# Side-chain changes in an antibody against FlbD

The target was the flagellar protein FlbD from Bacillaceae.

Target sequence: MMELTKLNGRPFVLNTTLIEQVEAAPDTTITLLNGNKIVVRESISEVMDLAERFYRRTWIPASRKGENA

Starting antibody Fv, numbered sequentially along each chain: VH: QVQLVQSGAEVKKPGASVKVSCKGSGYTFTIYFMHWVRQAPGQRLEWIGEIYPREGYPRYNQKFKGRVTLTVDISASTAYMELSSLRSEDTAVYYCARENLRSHTAEIWGQGTLVTVSS VL: DVVMTQSPLSLPVTPGEPASISCRSSQSLLRSTGINYLNWYLQKPGQSPQLLIYGASNRASGVPDRFSGSGSGTDFTLKISRVEAEDVGVYYCMQDFSLPPTFGQGTKVEIK

Computed backbone of the complex, before any changes:
């Protein structure tokens, strides 16, 4: 899960696992697995960081063995 | 509205165990990481571990490996920290802290639980 | 473990004056995304810690704009533009770049 901001300034929570694509066009546009698009105030880099933080810390069986971080 | 309420102060003898509870309210318990942090008198904060309630899989500071167990009871919206083989240097205030989905760091803290280990 | 070093450890201040606290990490806290994994907490006397700054420069919700964070990589600064009586307590920097997350020694800010 990540918290993002719509262009009107309203916060919302997005299920991180539903993200298919993130692009600037010119605002950051998130394409979901169902084809829906959401435009957010956060930059591509900010969305990538939020997604990385979630995936790095959640259970991923083989890739997480022996990791210190 | 979002609140973490911890169990009361405890006095233990060396070699015993302690289990501290942390009940969350006013939010969806399962989707926020819960951290445990302690502070011995006059010392800096020290991270113990974290748990993601939906998966129930904890991550620990290796300093506490083998002595600490983090668990959750999703139906009670409650996290637990159990510390075994207590020593006098384990005397500290123990905090639970909920992570925020924007900051990805501990932002909502419990009131703290004093654990005193004395002979 | 990443070692976090704060300076000064004690900071007596006069109300209305600025204050500055330095934090140095033993390794870079900068991710390839451009985000620094450095947070600032305040622990007021007798209270739980409260988040002030996350990601080196972002104010947490409800934190007054007199608090600002800056820095990147290994060197970070927390500034208070005008210290108020309610700002007394111990300030901690904290890294969450690598496991385990670690805190600085703390900087005790008090009114002189």
């Amino acid at each position: 899960m990540m918290e993002l901001t719509k262009l009107n300034g309203r916060p919302f929570v997005l299920n991180t696992t539903l993200i298919e694509q993130v692009e600037a066009a010119p605002d950051t546009t998130i394409t979901l697995l169902n084809g829906n698009k959401i435009v957010v105030r956060e930059s591509i880099s900010e969305v990538m960081d939020l997604a990385e933080r979630f995936y790095r810390r959640t259970w991923i069986p083989a890739s997480r063995k022996g990791e210190n971080a | 509205q979002v609140q973490l309420v911890q169990s009361g102060a405890e006095v233990k003898k060396p070699g015993a165990s302690v289990k501290v509870s942390c009940k969350g309210s006013g939010y969806t318990f399962t989707i926020y990481f819960m951290h445990w942090v302690r502070q011995a008198p006059g010392q800096r904060l020290e991270w113990i571990g974290e748990i993601y309630p939906r998966e129930g899989y904890p991550r620990y500071n290796q300093k506490f490996k083998g002595r600490v167990t983090l668990t959750v009871d999703i139906s009670a919206s409650t996290a637990y920290m159990e510390l075994s083989s207590l020593r006098s240097e384990d005397t500290a205030v123990y905090y639970c802290a909920r992570e925020n989905l924007r900051s990805h760091t501990a932002e909502i803290w419990g009131q703290g639980t004093l654990v005193t280990v004395s002979s | 473990d990443v070692v976090m070093t704060q300076s000064p450890l004690s900071l007596p201040v006069t109300p209305g004056e600025p204050a500055s606290i330095s934090c140095r990490s033993s390794q870079s806290l900068l991710r390839s995304t451009g985000i620094n994994y450095l947070n600032w907490y305040l622990q007021k006397p007798g209270q739980s810690p409260q988040l002030l700054i996350y990601g080196a420069s972002n104010r947490a919700s409800g934190v007054p704009d007199r608090f600002s964070g800056s820095g990147s990589g290994t060197d970070f600064t927390l500034k208070i533009s005008r210290v108020e009586a309610e700002d007394v307590g111990v300030y901690y920097c904290m890294q969450d770049f690598s496991l385990p997350p670690t805190f600085g020694q703390g900087t005790k800010v008090e009114i002189k």

Every structure and binding effect described here was predicted by computation rather than measured.

## Heavy-chain F33N+E50M+L101T

The starting design was the first baseline. Its heavy-chain F33 lay against target R57 and T58, E50 formed a salt bridge with target R57, and L101 touched target M1 and V13. When F33N+E50M+L101T was introduced, predicted binding weakened sharply. No reliable pose emerged. Losing hydrophobic surface and a charge pair together was probably costly, though no single change could be blamed.

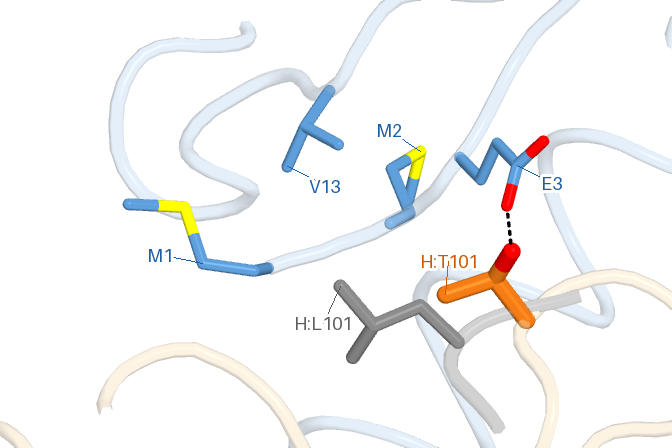
Heavy-chain L101T beside target M1, M2, E3 and V13, with the old side chain gray, the new one orange and target residues blue. These views use one predicted model apiece and draw its polar contacts as dashes; the text goes by what most predictions agree on, which may be fewer bonds.

## Heavy-chain R59M+L101Y and light-chain T33N

Heavy-chain R59 sat near the like charges of target R57 and R64, and heavy-chain L101 touched target M1 and V13. Light-chain T33 met target M48 and hydrogen-bonded to D49. With all three replaced, the antibody was predicted to bind far worse. Its placement was uncertain, but any relief from repulsion was apparently outweighed.

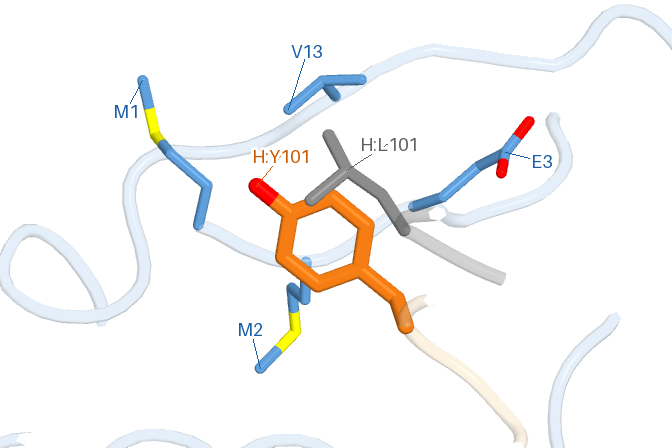
Heavy-chain L101Y with target M1, M2, E3 and V13.

## Heavy-chain F33Y+Y52L and light-chain F97R

Heavy-chain F33 and Y52 together covered target F54, R57 and T58, while light-chain F97 had no consistent target contact. This variant was a worse predicted binder than the baseline. No dependable pose showed why, although disturbing the aromatic pair around target T58 may have contributed.

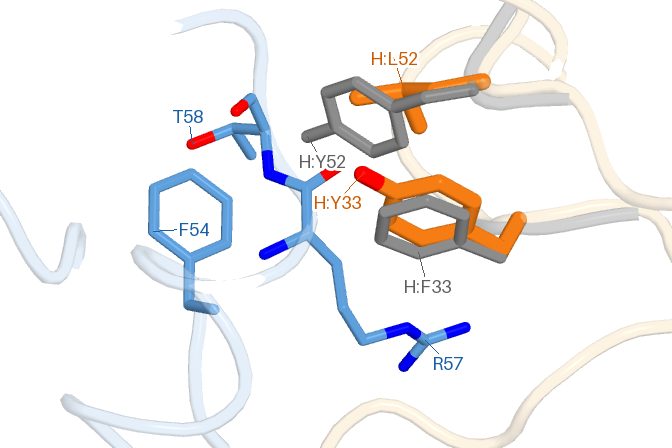
Heavy-chain F33Y+Y52L, overlaid on the baseline pose, near target F54, R57 and T58.

## Heavy-chain E50D+L101I+R102Q

Heavy-chain E50 paired with target R57. In CDR-H3, L101 touched target M1 and V13, and R102 formed salt bridges with target E3 and E42 and a hydrogen bond with T5. Given E50D+L101I+R102Q, the model expected greatly diminished binding and offered no clear pose. A shorter acid, a differently branched side chain and a lost positive charge could each have hurt.

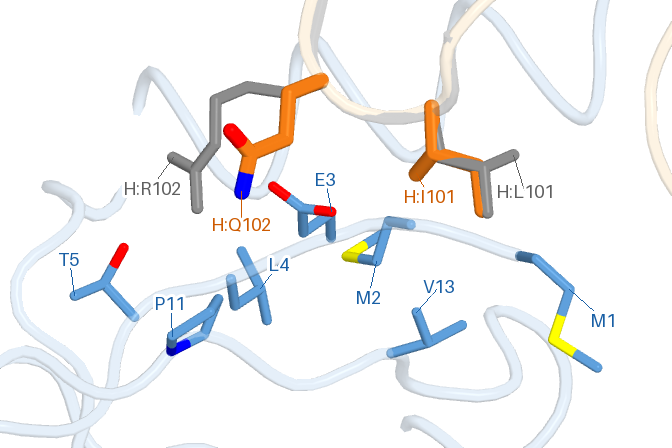
Heavy-chain L101I+R102Q, overlaid on the baseline pose, with target M1 through T5, P11 and V13.

## Light-chain R31D

Light-chain R31, in CDR-L1, sat close to another positive residue, target R56. When R31D reversed its charge, predicted binding weakened and the pose became uncertain. Target D49 and E52 also lay nearby, so aspartate may have traded one repulsion for another.

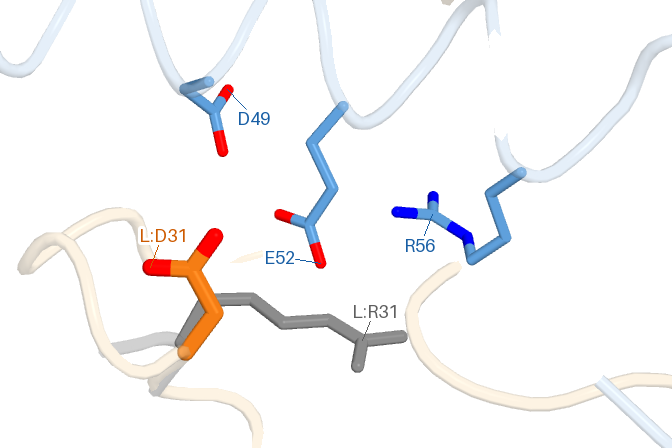
Light-chain R31D, overlaid on the baseline pose, near target D49, E52 and R56.

## Light-chain P101Y

Light-chain P101, in CDR-L3, made no lasting contact with the target. With P101Y in place, the antibody was predicted to bind better, and this became the baseline.

The tyrosine only grazed target R57. Elsewhere, heavy-chain L101 gained a backbone-to-backbone hydrogen bond with target E3, and light-chain Y37 gained a hydrogen bond to target R56. The benefit may therefore have been indirect, arising from how the loops settled.

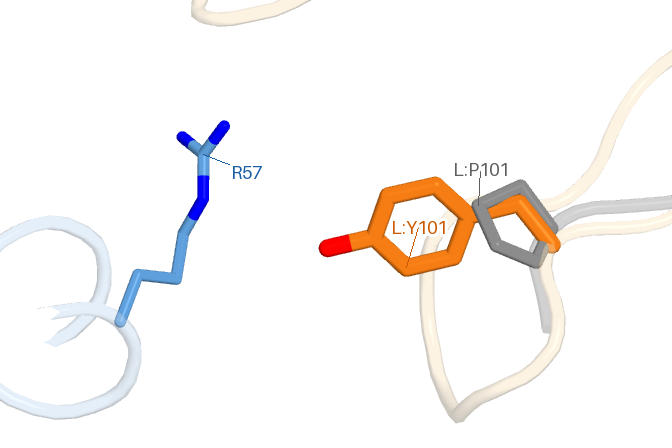
Light-chain P101Y beside target R57.

## Heavy-chain F33Q

Heavy-chain F33, in CDR-H1, rested against target R57 and T58. The F33Q variant was a far worse predicted binder than the baseline and could not be placed reliably. An aromatic ring offers arginine a broad face to lie on, which a flexible, polar glutamine probably could not replace.

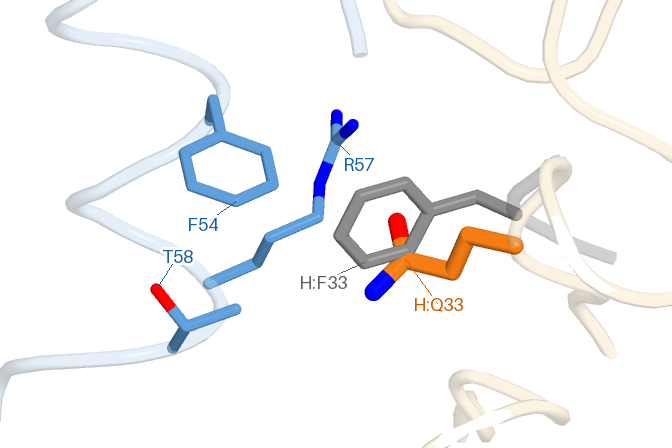
Heavy-chain F33Q with target F54, R57 and T58.

## Light-chain N58K

Light-chain N58, in CDR-L2, had no stable partner on the target. Given N58K, the model expected greatly improved binding, and the change joined the baseline.

The lysine formed a salt bridge with target E46, and heavy-chain S103 recovered a backbone hydrogen bond to target R53. Lysine's length and positive charge likely let it engage an acid that the short, neutral asparagine had left unused.

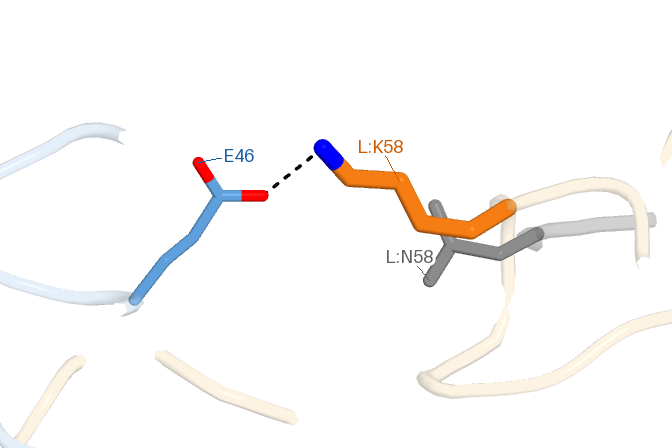
Light-chain N58K beside target E46.

## Heavy-chain F33W

This change enlarged the heavy-chain ring lying against target R57 and T58. When F33W was introduced, predicted binding was essentially unchanged, so phenylalanine stayed. Tryptophan kept those contacts and reached target F54, but heavy-chain Y52 lost touch with F54 and heavy-chain R59 stopped packing against target R57. The larger ring seemed merely to redistribute the packing.

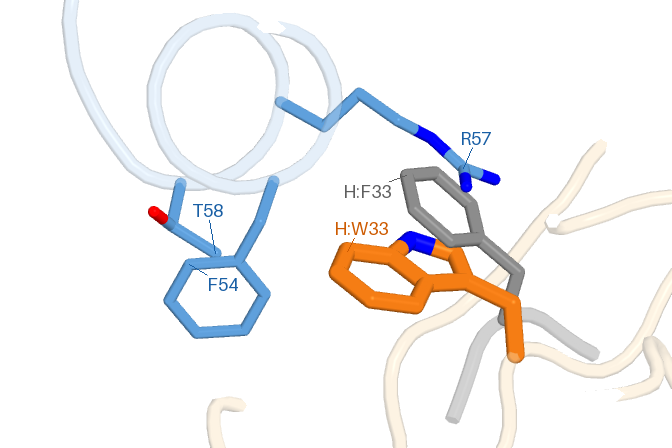
Heavy-chain F33W with target F54, R57 and T58.

## Heavy-chain R102S+S103T and light-chain Y37I

Heavy-chain R102 engaged target E3, T5 and E42, and the backbone of heavy-chain S103 bonded to target R53. Light-chain Y37 hydrogen-bonded to target D49, R53 and R56. With the three changes in place, modelled binding was far worse.

Threonine preserved the backbone bond, but serine only touched target E3 and isoleucine only target R53. The missing salt bridges and side-chain hydrogen bonds were the likely cause, in unknown proportions.

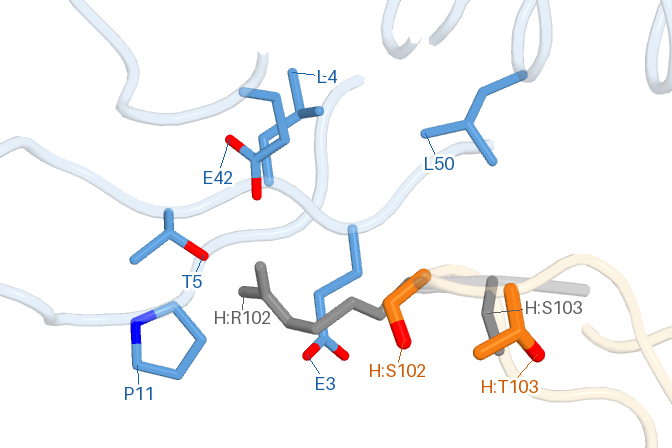
Heavy-chain R102S+S103T with target E3, L4, T5, P11, E42 and L50.

## Heavy-chain E55Y

Heavy-chain E55, in CDR-H2, just brushed target T58 and I60. The E55Y variant was predicted to bind about as well as the baseline and was not kept. Tyrosine settled against target T58, but that contact apparently added little.

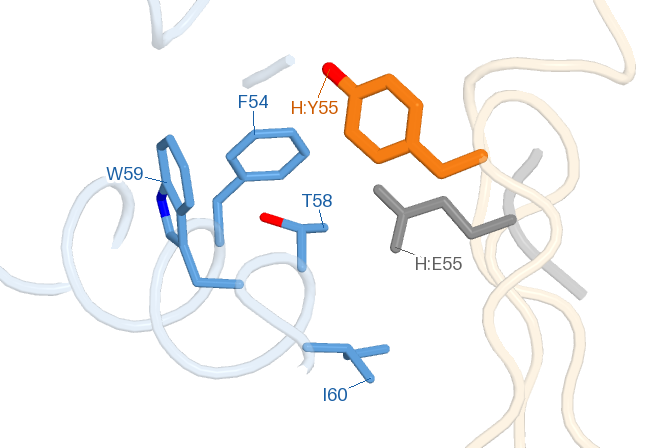
Heavy-chain E55Y near target F54, T58, W59 and I60.

## Light-chain I35Y

Light-chain I35, in CDR-L1, leaned on target D49. Given I35Y, the model expected much weaker binding. Tyrosine still touched D49, so the contacts did not explain the drop. Its larger ring may have fitted poorly against the target helix.

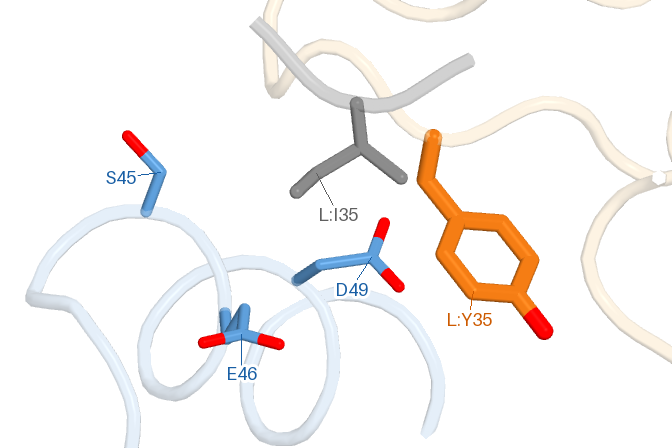
Light-chain I35Y with target S45, E46 and D49.

## Heavy-chain H104Q

Heavy-chain H104, in CDR-H3, lay against target L50 and R53. It hydrogen-bonded to the backbone of target M1 and, through its own backbone, to R53. Introducing H104Q left predicted binding about the same, and histidine stayed.

Glutamine kept the L50 and R53 contacts but not the M1 bond, and heavy-chain S103 lost its bond to target R53. Neither lost bond appeared essential here.

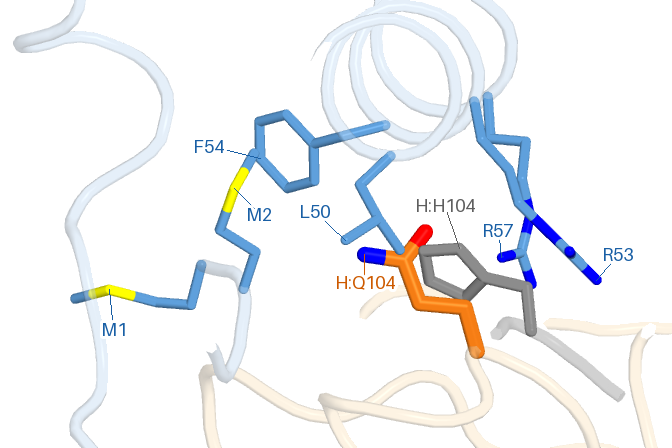
Heavy-chain H104Q among target M1, M2, L50, R53, F54 and R57.

## Heavy-chain H104R and light-chain R31A+T33S

Heavy-chain H104 contacted target M1, L50 and R53, light-chain R31 touched target R56, and light-chain T33 met target M48 and D49. With these changes in place, the antibody was predicted to bind worse.

Arginine retained only target L50, alanine skimmed target D49, and serine kept the D49 hydrogen bond while touching target S45. Heavy-chain L101 also lost its backbone bond with target E3. New hydrogen bonds elsewhere apparently failed to offset the looser CDR-H3 fit, though the changes could not be separated.

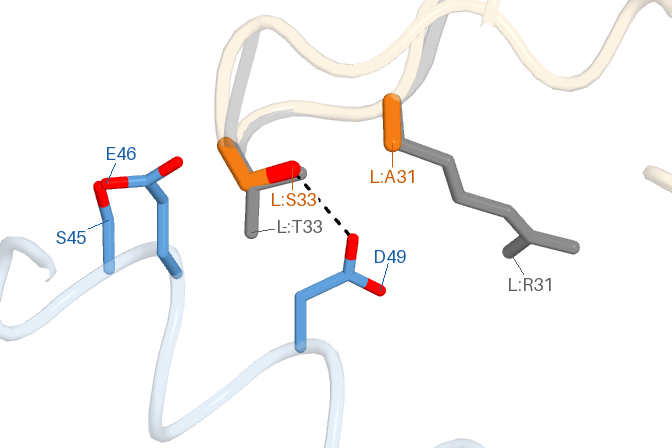
Light-chain R31A+T33S near target S45, E46 and D49, with the baseline overlaid on the variant's pose.

## Light-chain D96N

Light-chain D96, in CDR-L3, formed a salt bridge with target R53. The D96N variant was a worse predicted binder than the baseline. Asparagine made only a backbone hydrogen bond to R53, while heavy-chain S103 and H104 lost theirs. Since aspartate and asparagine are similar in size, the charge was probably what mattered.

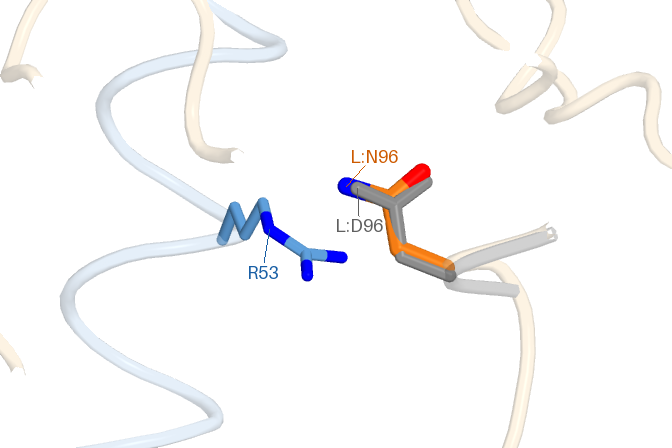
Light-chain D96N beside target R53, with the baseline overlaid on the variant's pose.

## Heavy-chain Y52V+R59E+L101Y

Heavy-chain Y52 touched target F54 and T58, R59 lay against target R57, and L101 fitted along target M1, M2, E3 and V13. Given Y52V+R59E+L101Y, the model expected sharply reduced binding and gave no trustworthy pose. Both variants containing heavy-chain L101Y had fared badly, suggesting crowding, but each also carried other changes.

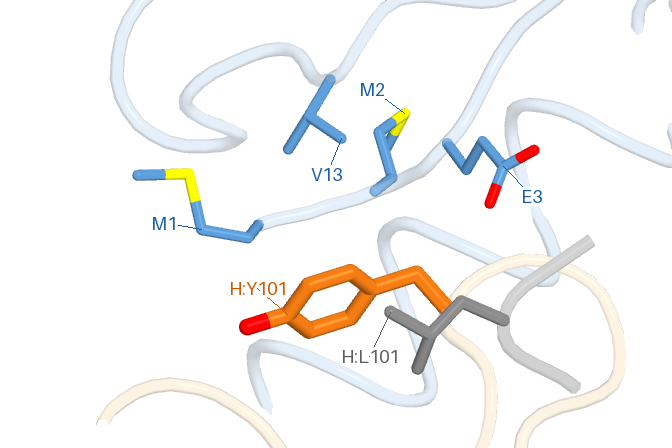
Heavy-chain L101Y beside target M1, M2, E3 and V13.

## Heavy-chain I31L+E55L+H104F

Heavy-chain I31 touched target M1, E55 grazed target T58 and I60, and H104 contacted target M1, L50 and R53. When I31L+E55L+H104F was introduced, predicted binding improved, and all three changes entered the baseline.

Heavy-chain L31 still met target M1, and L55 rested on target T58. Heavy-chain F104 gave up the M1 hydrogen bond, kept the other contacts and reached target F54, which heavy-chain Y52 released. Better hydrophobic packing was a plausible reason, but no individual change could take the credit.

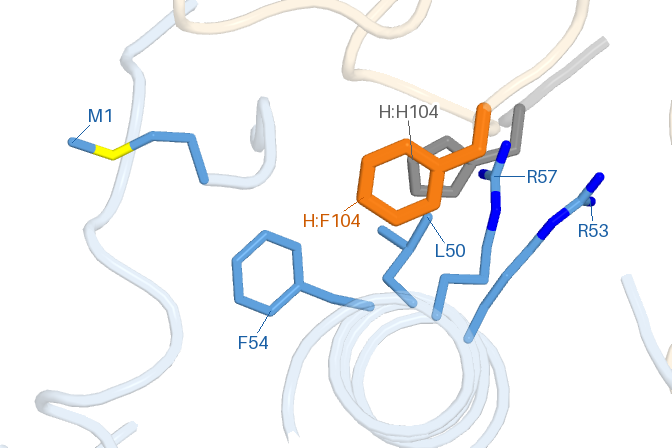
Heavy-chain H104F among target M1, L50, R53, F54 and R57.

## Heavy-chain F33Q on the updated baseline

Heavy-chain F33 still lay against target R57 and T58. With F33Q in place, predicted binding was again far worse, with no reliable pose. The added hydrophobic residues apparently could not make up for losing this ring.

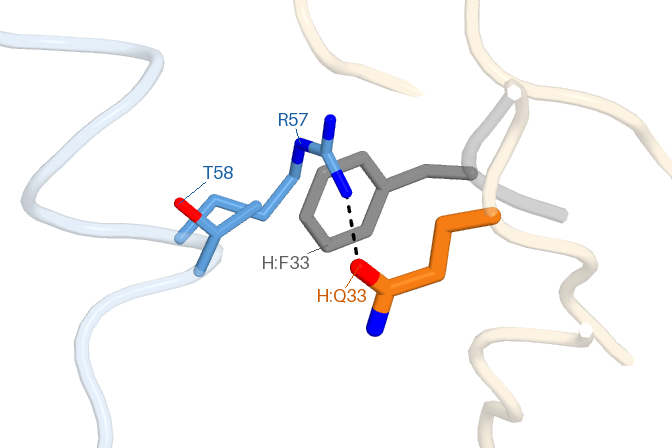
Heavy-chain F33Q beside target R57 and T58.

## The resulting design and what FlbD wants from a binder

The best design combined heavy-chain I31L+E55L+H104F with light-chain N58K+P101Y. It was predicted to bind far better than the start, with moderate confidence in its modelled interface.

Final sequence: VH: QVQLVQSGAEVKKPGASVKVSCKGSGYTFTLYFMHWVRQAPGQRLEWIGEIYPRLGYPRYNQKFKGRVTLTVDISASTAYMELSSLRSEDTAVYYCARENLRSFTAEIWGQGTLVTVSS VL: DVVMTQSPLSLPVTPGEPASISCRSSQSLLRSTGINYLNWYLQKPGQSPQLLIYGASKRASGVPDRFSGSGSGTDFTLKISRVEAEDVGVYYCMQDFSLPYTFGQGTKVEIK

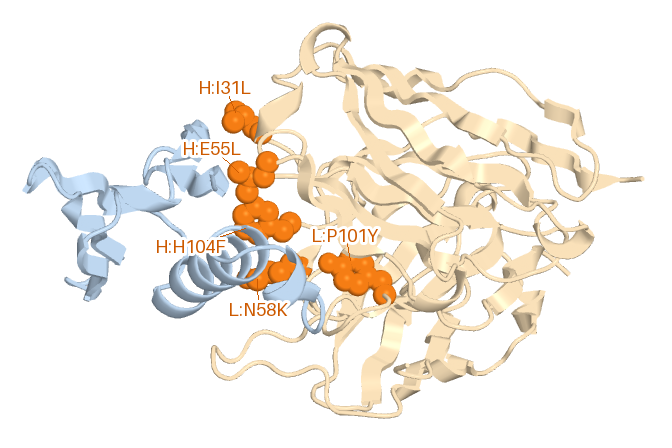
The final complex, with the target pale blue, the antibody pale orange and side chains that differ from the start as orange spheres.

The predictions favored matching the target's charges. Acids at heavy-chain 50 and 99 paired with target R57, and an acid at light-chain 96 with target R53. Heavy-chain R102 met target E3 and E42, and light-chain K58 met target E46. Single changes supported the light-chain pairs most directly.

They also favored an aromatic ring at heavy-chain 33, either phenylalanine or tryptophan, and tyrosine over proline at light-chain 101. The best design kept heavy-chain L101 against the target's N-terminus, and light-chain T33 and Y37 hydrogen-bonded to target D49. Hydrophobic residues at heavy-chain 55 and 104 were favored only as part of a combined change, and both positions tolerated alternatives.

The predictions argued against glutamine at heavy-chain 33, tyrosine at light-chain 35 and neutralizing light-chain D96. Every variant replacing heavy-chain L101 or R102 also fared badly, though neither was changed alone. Even reversing an apparent charge clash, as in light-chain R31D, was disfavored, so a position's whole neighborhood deserves a look before its charge is flipped.